Client: What is the target?

Consultant: A tetratricopeptide repeat protein from an Acidimicrobiia bacterium, possibly just one domain. The site is mostly helical, mixing aromatic and charged side chains.

Client: The target sequence is MSRPDDLIDEEEAHHHFAAAAFNAVWDLLDVGERSAEDDDLLIDTAFASRWHWRHRADAEPRNFAISAWQLARVHAVTGRNERALEFGRESLDICEREDLSPFYVAYAHEAIARAAHGIGDEDLMAEHLRLGREAAADVEDAEHRQPLEDDLATIG

The starting binder, a 74-residue minibinder, is MEEMTREEVRRKKKKALKRLVINVHLGESYIDASELGLSAMGMSIEEIEKLIREIAAMSDDEFEERYLEERARR

In silico complex, binder last:
Amino acid sequence: MSRPDDLIDEEEAHHHFAAAAFNAVWDLLDVGERSAEDDDLLIDTAFASRWHWRHRADAEPRNFAISAWQLARVHAVTGRNERALEFGRESLDICEREDLSPFYVAYAHEAIARAAHGIGDEDLMAEHLRLGREAAADVEDAEHRQPLEDDLATIG
Amino acid sequence: MEEMTREEVRRKKKKALKRLVINVHLGESYIDASELGLSAMGMSIEEIEKLIREIAAMSDDEFEERYLEERARR
């Protein structure tokens, strides 16, 4: 039996918004100057994406590693560097626990290095830049490796 | 009407490639087409991978002509 036309299928909504909110974060990051209100929206949107991923039956560990990486990035660019470090470490922990490919490992290190830079911990930053570059070198597809190299080069 | 610098074109091309690559690794075919001039919804992972290779092989001038000039109105 079909549901009434104006009811939302929650499973379809979680499916859609997990990815849609994730991608909306990048649009918000591309805006040059952000107000405090824009920063709040940026962070809310990244958490909304993660919340929707948690409700998808088909979500995989890689989805949560990427989500944690994005949460690290939004906290770093809004000046919340201690939180950014926590999310970067969460991403790396997922990668190690689930034995994820070098692509995800490299971005987890990138997140930690960026947070460490924001904190002013140069030793931690340098350590994770090295580890990130090592993992990036193991990404065999050059087109997939290039964004990693580009992002790592922006730290410091 | 302002002409885009070659550095700005290069930056936009790298941003487009990054978004496509990340969506492959996310396992999703959703891509915001507003910046890229692309219809994002419903592309298979295979189609996105092909697009990554096509864009990566383009010169900056080809990328600007194909994806950026439609957005610069006169």

Consultant: All structures and outcomes here are computed by comparing predicted interfaces, not measured.

Client: The first step mutates the binder's isoleucine 22 to proline, aspartate 32 to arginine, isoleucine 52 to methionine and alanine 56 to aspartate. Does it lose affinity?

Consultant: Yes, predicted affinity falls sharply, with no reliable placement. The binder's Ile22 rests against target Phe22 and Trp69; proline may disrupt both that packing and the first helix.

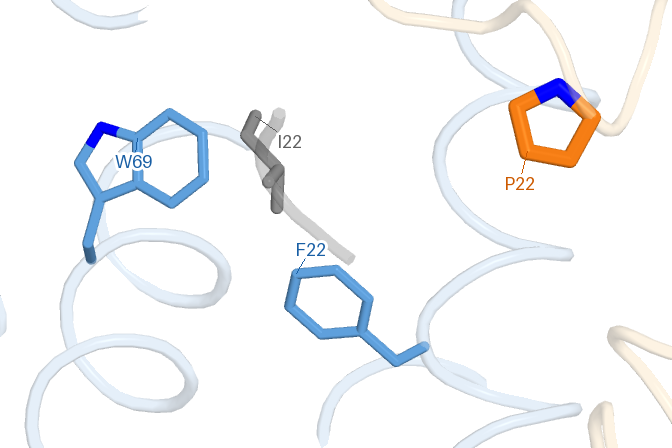
Isoleucine 22 to proline, overlaid on the earlier pose, by target Phe22 and Trp69 (old side chain gray, new orange, target blue). The close-ups each come from a single predicted structure, whose polar contacts are dashed; the discussion ignores those that don't recur across predictions.

Client: After asparagine 23 to serine, glutamate 28 to glutamine and isoleucine 52 to alanine, how well does it bind?

Consultant: Probably about as well as before, so the working design stays. Ser23 drops a hydrogen bond to target Asn23, while loop residue Gln28 swaps a salt bridge with target Arg56 for a hydrogen bond.

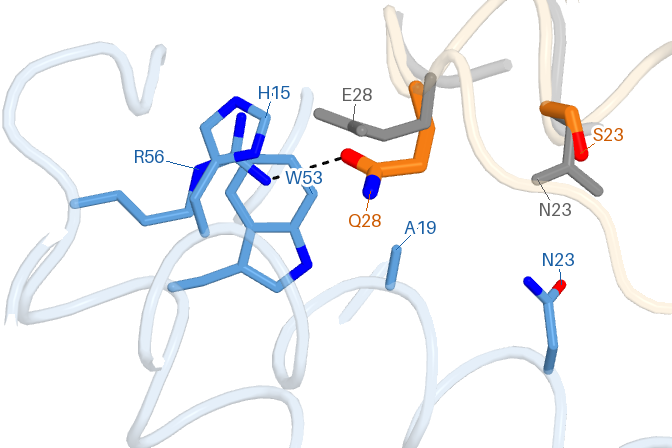
Glutamate 28 to glutamine and asparagine 23 to serine, by target Asn23 and Arg56.

Client: Do valine 21 to threonine, histidine 25 to asparagine, leucine 26 to methionine and isoleucine 52 to valine tighten or loosen the modelled complex?

Consultant: They loosen it. Thr21 loses valine's contact with target Phe103 and Pro147, perhaps being too polar, and Asn25 keeps only some of histidine's contacts.

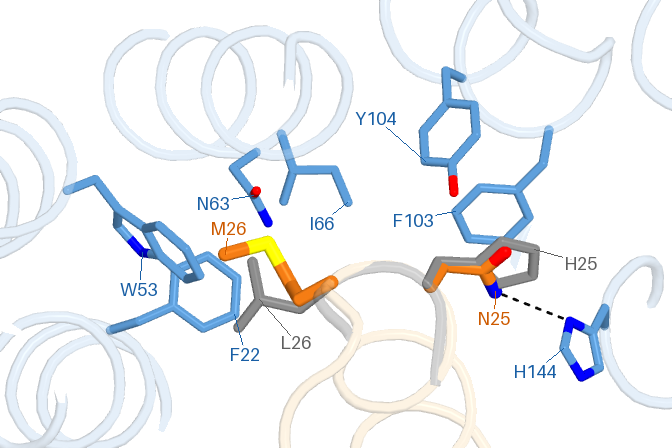
Histidine 25 to asparagine and leucine 26 to methionine, by target Phe22 and Tyr104.

Client: Is affinity lost with valine 24 to leucine, tyrosine 30 to lysine, aspartate 32 to glutamate and glutamate 49 to glycine?

Consultant: Yes, in the prediction. Lys30 abandons the patch tyrosine covers, target Ala19, Ala20 and Asn23, and Gly49 loses the second helix's hydrogen bond to target His144.

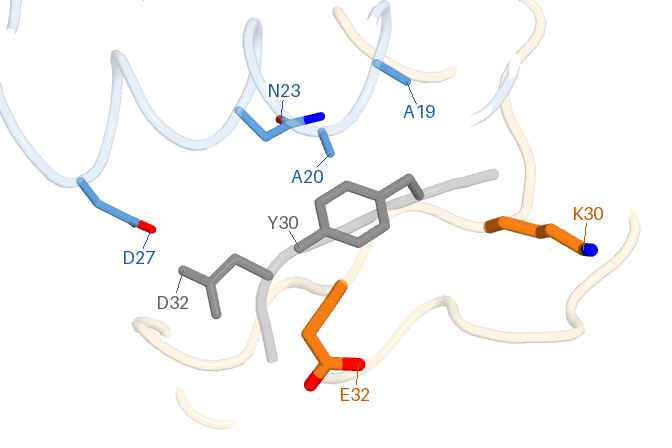
Tyrosine 30 to lysine and aspartate 32 to glutamate, by target Ala19 and Asp27.

Client: How is binding after lysine 18 to isoleucine, isoleucine 22 to tyrosine, asparagine 23 to histidine and glutamate 49 to asparagine?

Consultant: Probably much weaker, with no dependable pose. Isoleucine cannot replace Lys18's salt bridge to target Asp151, and Tyr22 may crowd the target's aromatics.

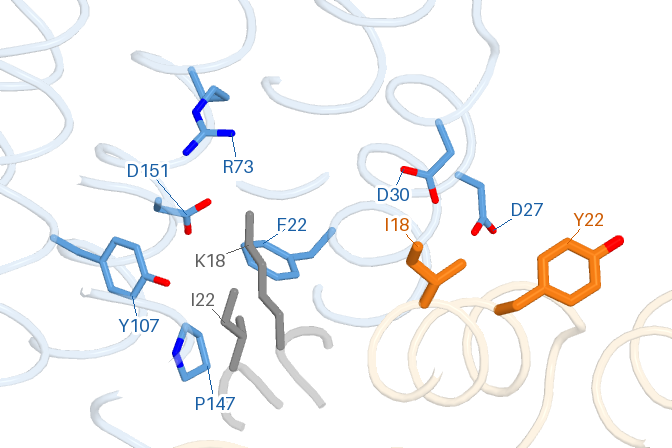
Lysine 18 to isoleucine and isoleucine 22 to tyrosine, overlaid on the earlier pose, by target Asp151 and Phe22.

Client: Does the modelled complex tighten with valine 24 to phenylalanine, glutamate 28 to phenylalanine and tyrosine 30 to arginine?

Consultant: It loosens. Phe28 reaches target Phe22 but forfeits the bridge to Arg56. Arg30 leaves the target's alanine patch, which seems unsuited to a positive charge.

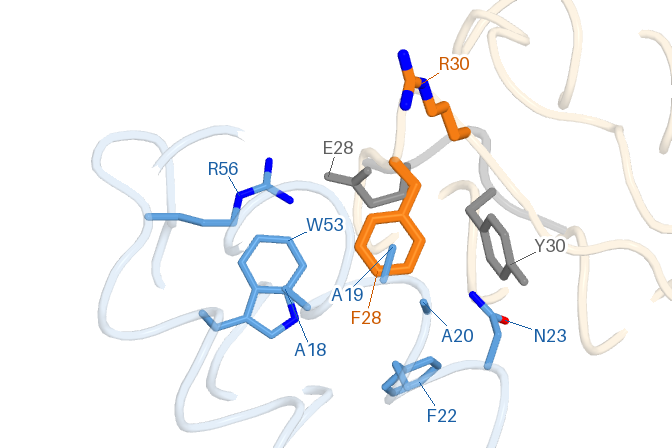
Glutamate 28 to phenylalanine and tyrosine 30 to arginine, by target Ala19 and Arg56.

Client: Do glutamate 3 to asparagine, histidine 25 to tyrosine, aspartate 32 to asparagine and glycine 42 to tyrosine cost affinity?

Consultant: No, predicted affinity rises, and this becomes the working design. Tyr25 keeps histidine's contacts with target Phe103, Tyr104 and His144, except a side-chain hydrogen bond to Tyr104. Its larger ring may fit better, but no mutation is isolated, and the others make little or no contact.

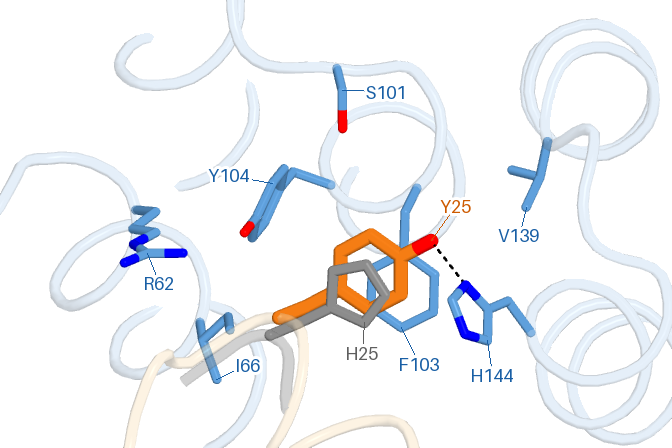
Histidine 25 to tyrosine, by target Phe103, Tyr104 and His144.

Client: How well does it bind after arginine 11 to glutamate, lysine 15 to methionine, tyrosine 25 to phenylalanine and tyrosine 30 to phenylalanine?

Consultant: Probably about as well, so nothing carries forward. Phe25 loses the hydrogen bond to target His144 but retains the packing, and Phe30 covers the alanine patch. The rings may matter more than their hydroxyls.

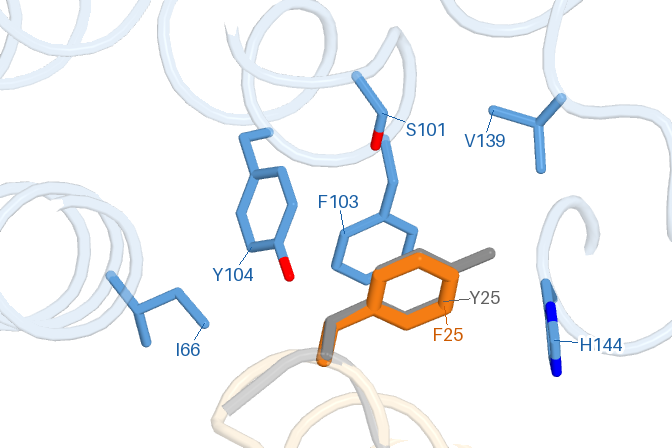
Tyrosine 25 to phenylalanine, by target Phe103, Tyr104 and His144.

Client: Do lysine 15 to methionine, glycine 27 to lysine and serine 34 to proline tighten or loosen the modelled complex?

Consultant: They tighten it, giving a new working design. Met15 trades a salt bridge with target Asp30 for nonpolar contact with Trp26. Lys27 lies against target Arg62, and Pro34 may stiffen the loop. None can be credited alone.

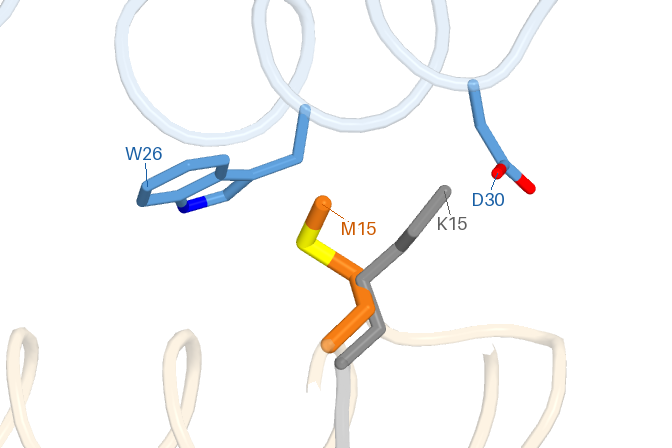
Lysine 15 to methionine, by target Trp26 and Asp30.

Client: Does affinity drop with valine 21 to alanine, asparagine 23 to glutamate, isoleucine 31 to leucine and alanine 56 to arginine?

Consultant: Yes, steeply in the prediction. Glu23 hydrogen-bonds to target Asn23, but Ala21 only grazes target Phe103, His144 and Pro147, probably leaving a gap that valine fills.

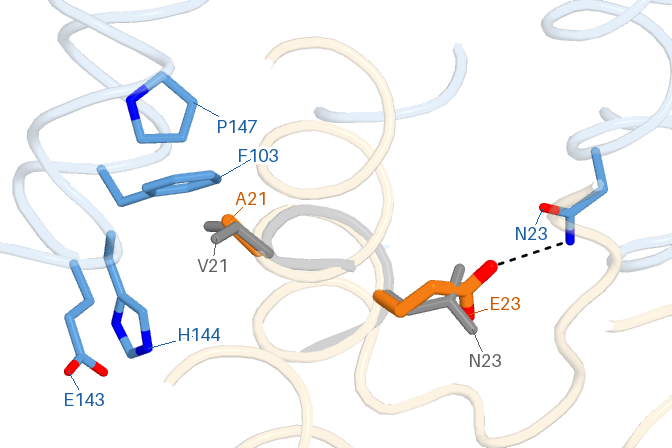
Valine 21 to alanine and asparagine 23 to glutamate, by target Phe103 and Asn23.

Client: How is binding after lysine 14 to arginine, leucine 26 to arginine, glutamate 28 to methionine and arginine 53 to glutamate?

Consultant: Probably far weaker, and the placement is uncertain. Arg26 brings charge where leucine meets target Phe22 and Ile66, and Met28 cannot pair with target Arg56.

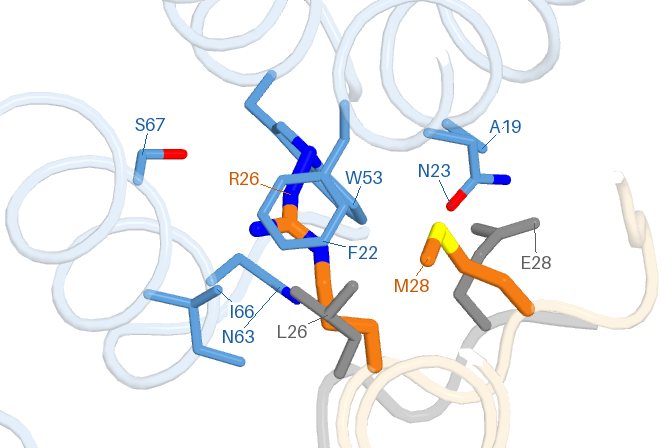
Leucine 26 to arginine and glutamate 28 to methionine, by target Phe22, Trp53 and Ile66.

Client: Is the modelled complex tighter or looser with arginine 19 to asparagine, tyrosine 25 to tryptophan, glutamate 28 to aspartate and glutamate 49 to methionine?

Consultant: Much looser. Asp28 still pairs with target Arg56, but Asn19 loses the salt bridge to target Asp27. Trp25 stops packing against target His144, and Met49 no longer hydrogen-bonds to it.

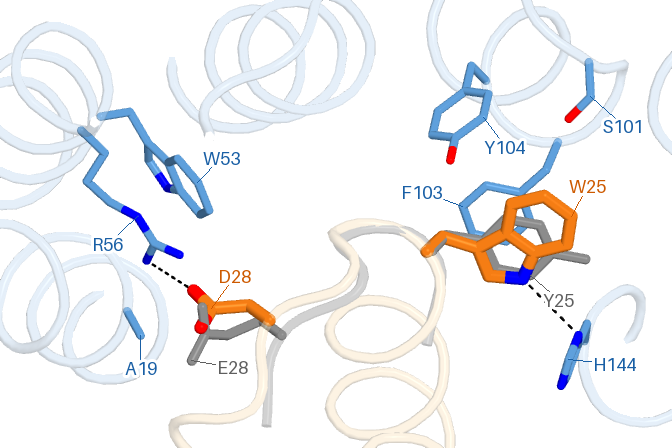
Tyrosine 25 to tryptophan and glutamate 28 to aspartate, by target His144 and Arg56.

Client: Do arginine 11 to histidine, tyrosine 25 to isoleucine and glutamate 49 to glutamine lower affinity?

Consultant: Yes, the predicted loss is large, with no trustworthy pose. Arg11's bridge to target Asp30 is removed, and branched Ile25 may fit poorly where a flat ring meets target Phe103 and Tyr104.

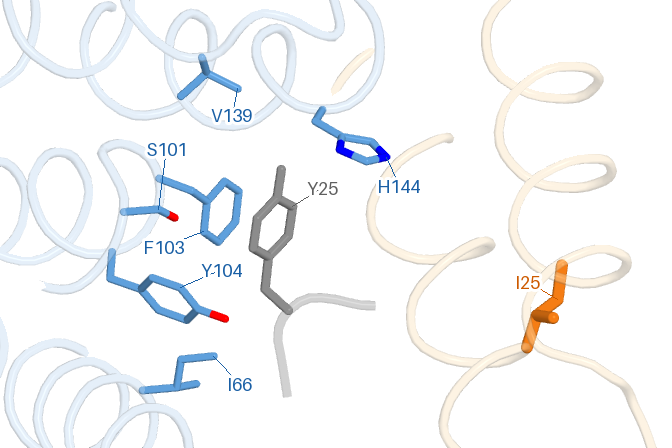
Tyrosine 25 to isoleucine, overlaid on the earlier pose, by target Phe103 and Tyr104.

Client: After lysine 14 to alanine, isoleucine 22 to glutamate and leucine 26 to glutamate, how well does it bind?

Consultant: Probably far less well. The pose changes, and none of these positions holds contact. Burying carboxylates against target Phe22, Trp69 and Ile66 would likely be costly.

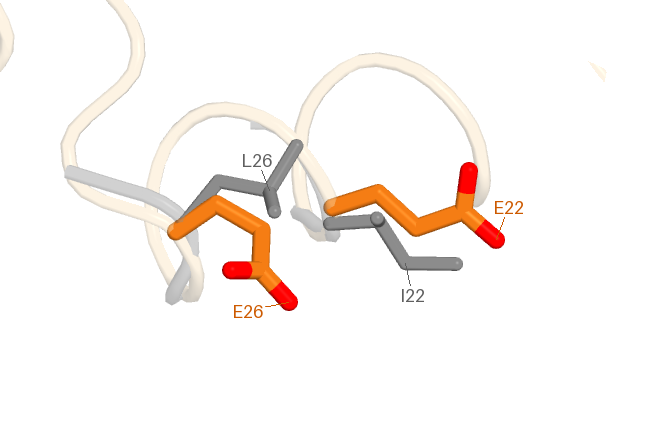
Leucine 26 to glutamate and isoleucine 22 to glutamate, with the old binder overlaid on the new pose.

Client: Do tyrosine 30 to glutamine, proline 34 to glutamate, arginine 53 to phenylalanine and alanine 56 to phenylalanine tighten or loosen the modelled complex?

Consultant: They loosen it greatly, leaving the pose unresolved. Gln30 removes the ring covering target His16, Ala19 and Ala20, and Phe56 may crowd target Glu143.

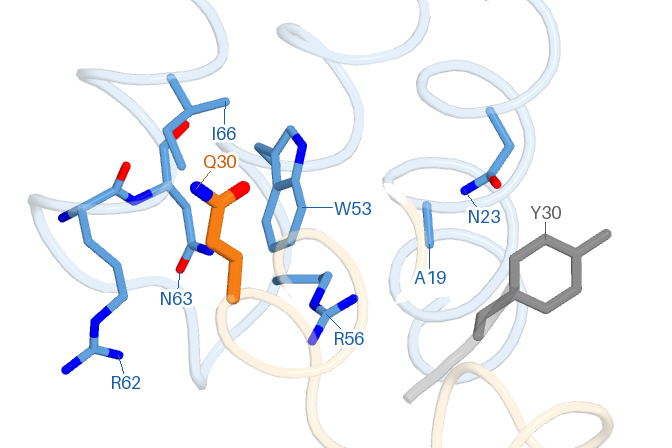
Tyrosine 30 to glutamine, overlaid on the earlier pose, by target Ala19 and Asn23.

Client: Is affinity lost with lysine 18 to glutamate, arginine 19 to glutamate and isoleucine 31 to serine?

Consultant: Yes, heavily in the prediction. Glu18 gains a salt bridge with target Arg73 but faces Asp151, lysine's former partner, while Glu19 loses the bridge to target Asp27. Reversing these charges seems unfavorable overall.

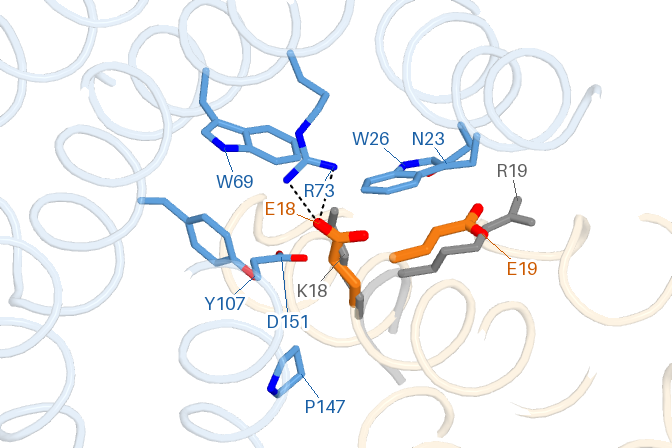
Lysine 18 to glutamate and arginine 19 to glutamate, by target Trp26, Arg73 and Asp151.

Client: How is binding after valine 21 to asparagine, tyrosine 25 to threonine, lysine 27 to glutamate and glutamate 49 to glutamine?

Consultant: Probably much weaker, with no credible placement. Small polar residues at 21 and 25 likely cover target Phe103 and His144 poorly.

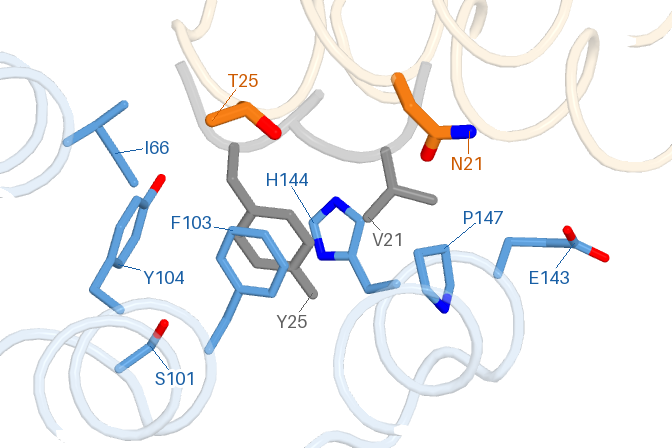
Tyrosine 25 to threonine and valine 21 to asparagine, overlaid on the earlier pose, by target Phe103 and His144.

Client: Does the modelled complex tighten with arginine 19 to leucine, isoleucine 22 to valine, glutamate 28 to lysine and glutamate 49 to arginine?

Consultant: It loosens greatly. Leu19 and Lys28 give up the bridges to target Asp27 and Arg56, Val22 loses target Trp69, and Arg49 only brushes target His144.

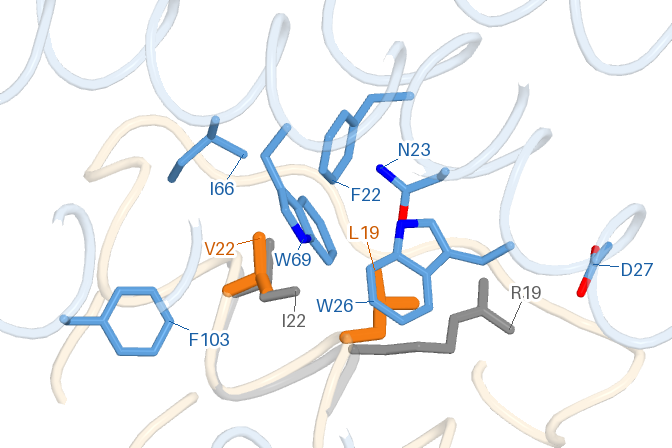
Isoleucine 22 to valine and arginine 19 to leucine, by target Trp69 and Asp27.

Client: Which design ranks best?

Consultant: The one combining steps seven and nine, with a confidently predicted interface: MENMTREEVRRKKKMALKRLVINVYLKESYINAPELGLSAMYMSIEEIEKLIREIAAMSDDEFEERYLEERARR

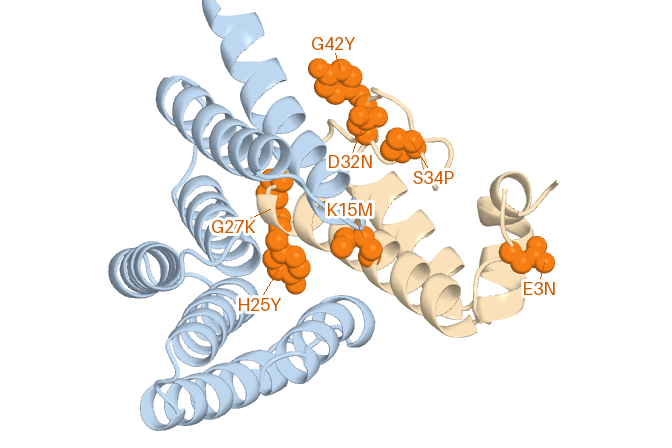
The final complex, target pale blue and binder pale orange, with changed side chains as orange spheres.

Client: What does this target want from a binder?

Consultant: The predictions favor a helix with nonpolar Val21, Ile22 and Leu26 against the target's aromatic surface, and tyrosine or phenylalanine at binder positions 25 and 30. Around that core, they favor Lys18 and Arg19 facing target Asp151 and Asp27, an acid or amide at 28 for target Arg56, and Glu49 for target His144. Since mutations come in groups, each preference is an inference. The predictions disfavor charging or shrinking the core, losing those rings, and reversing the surrounding charges.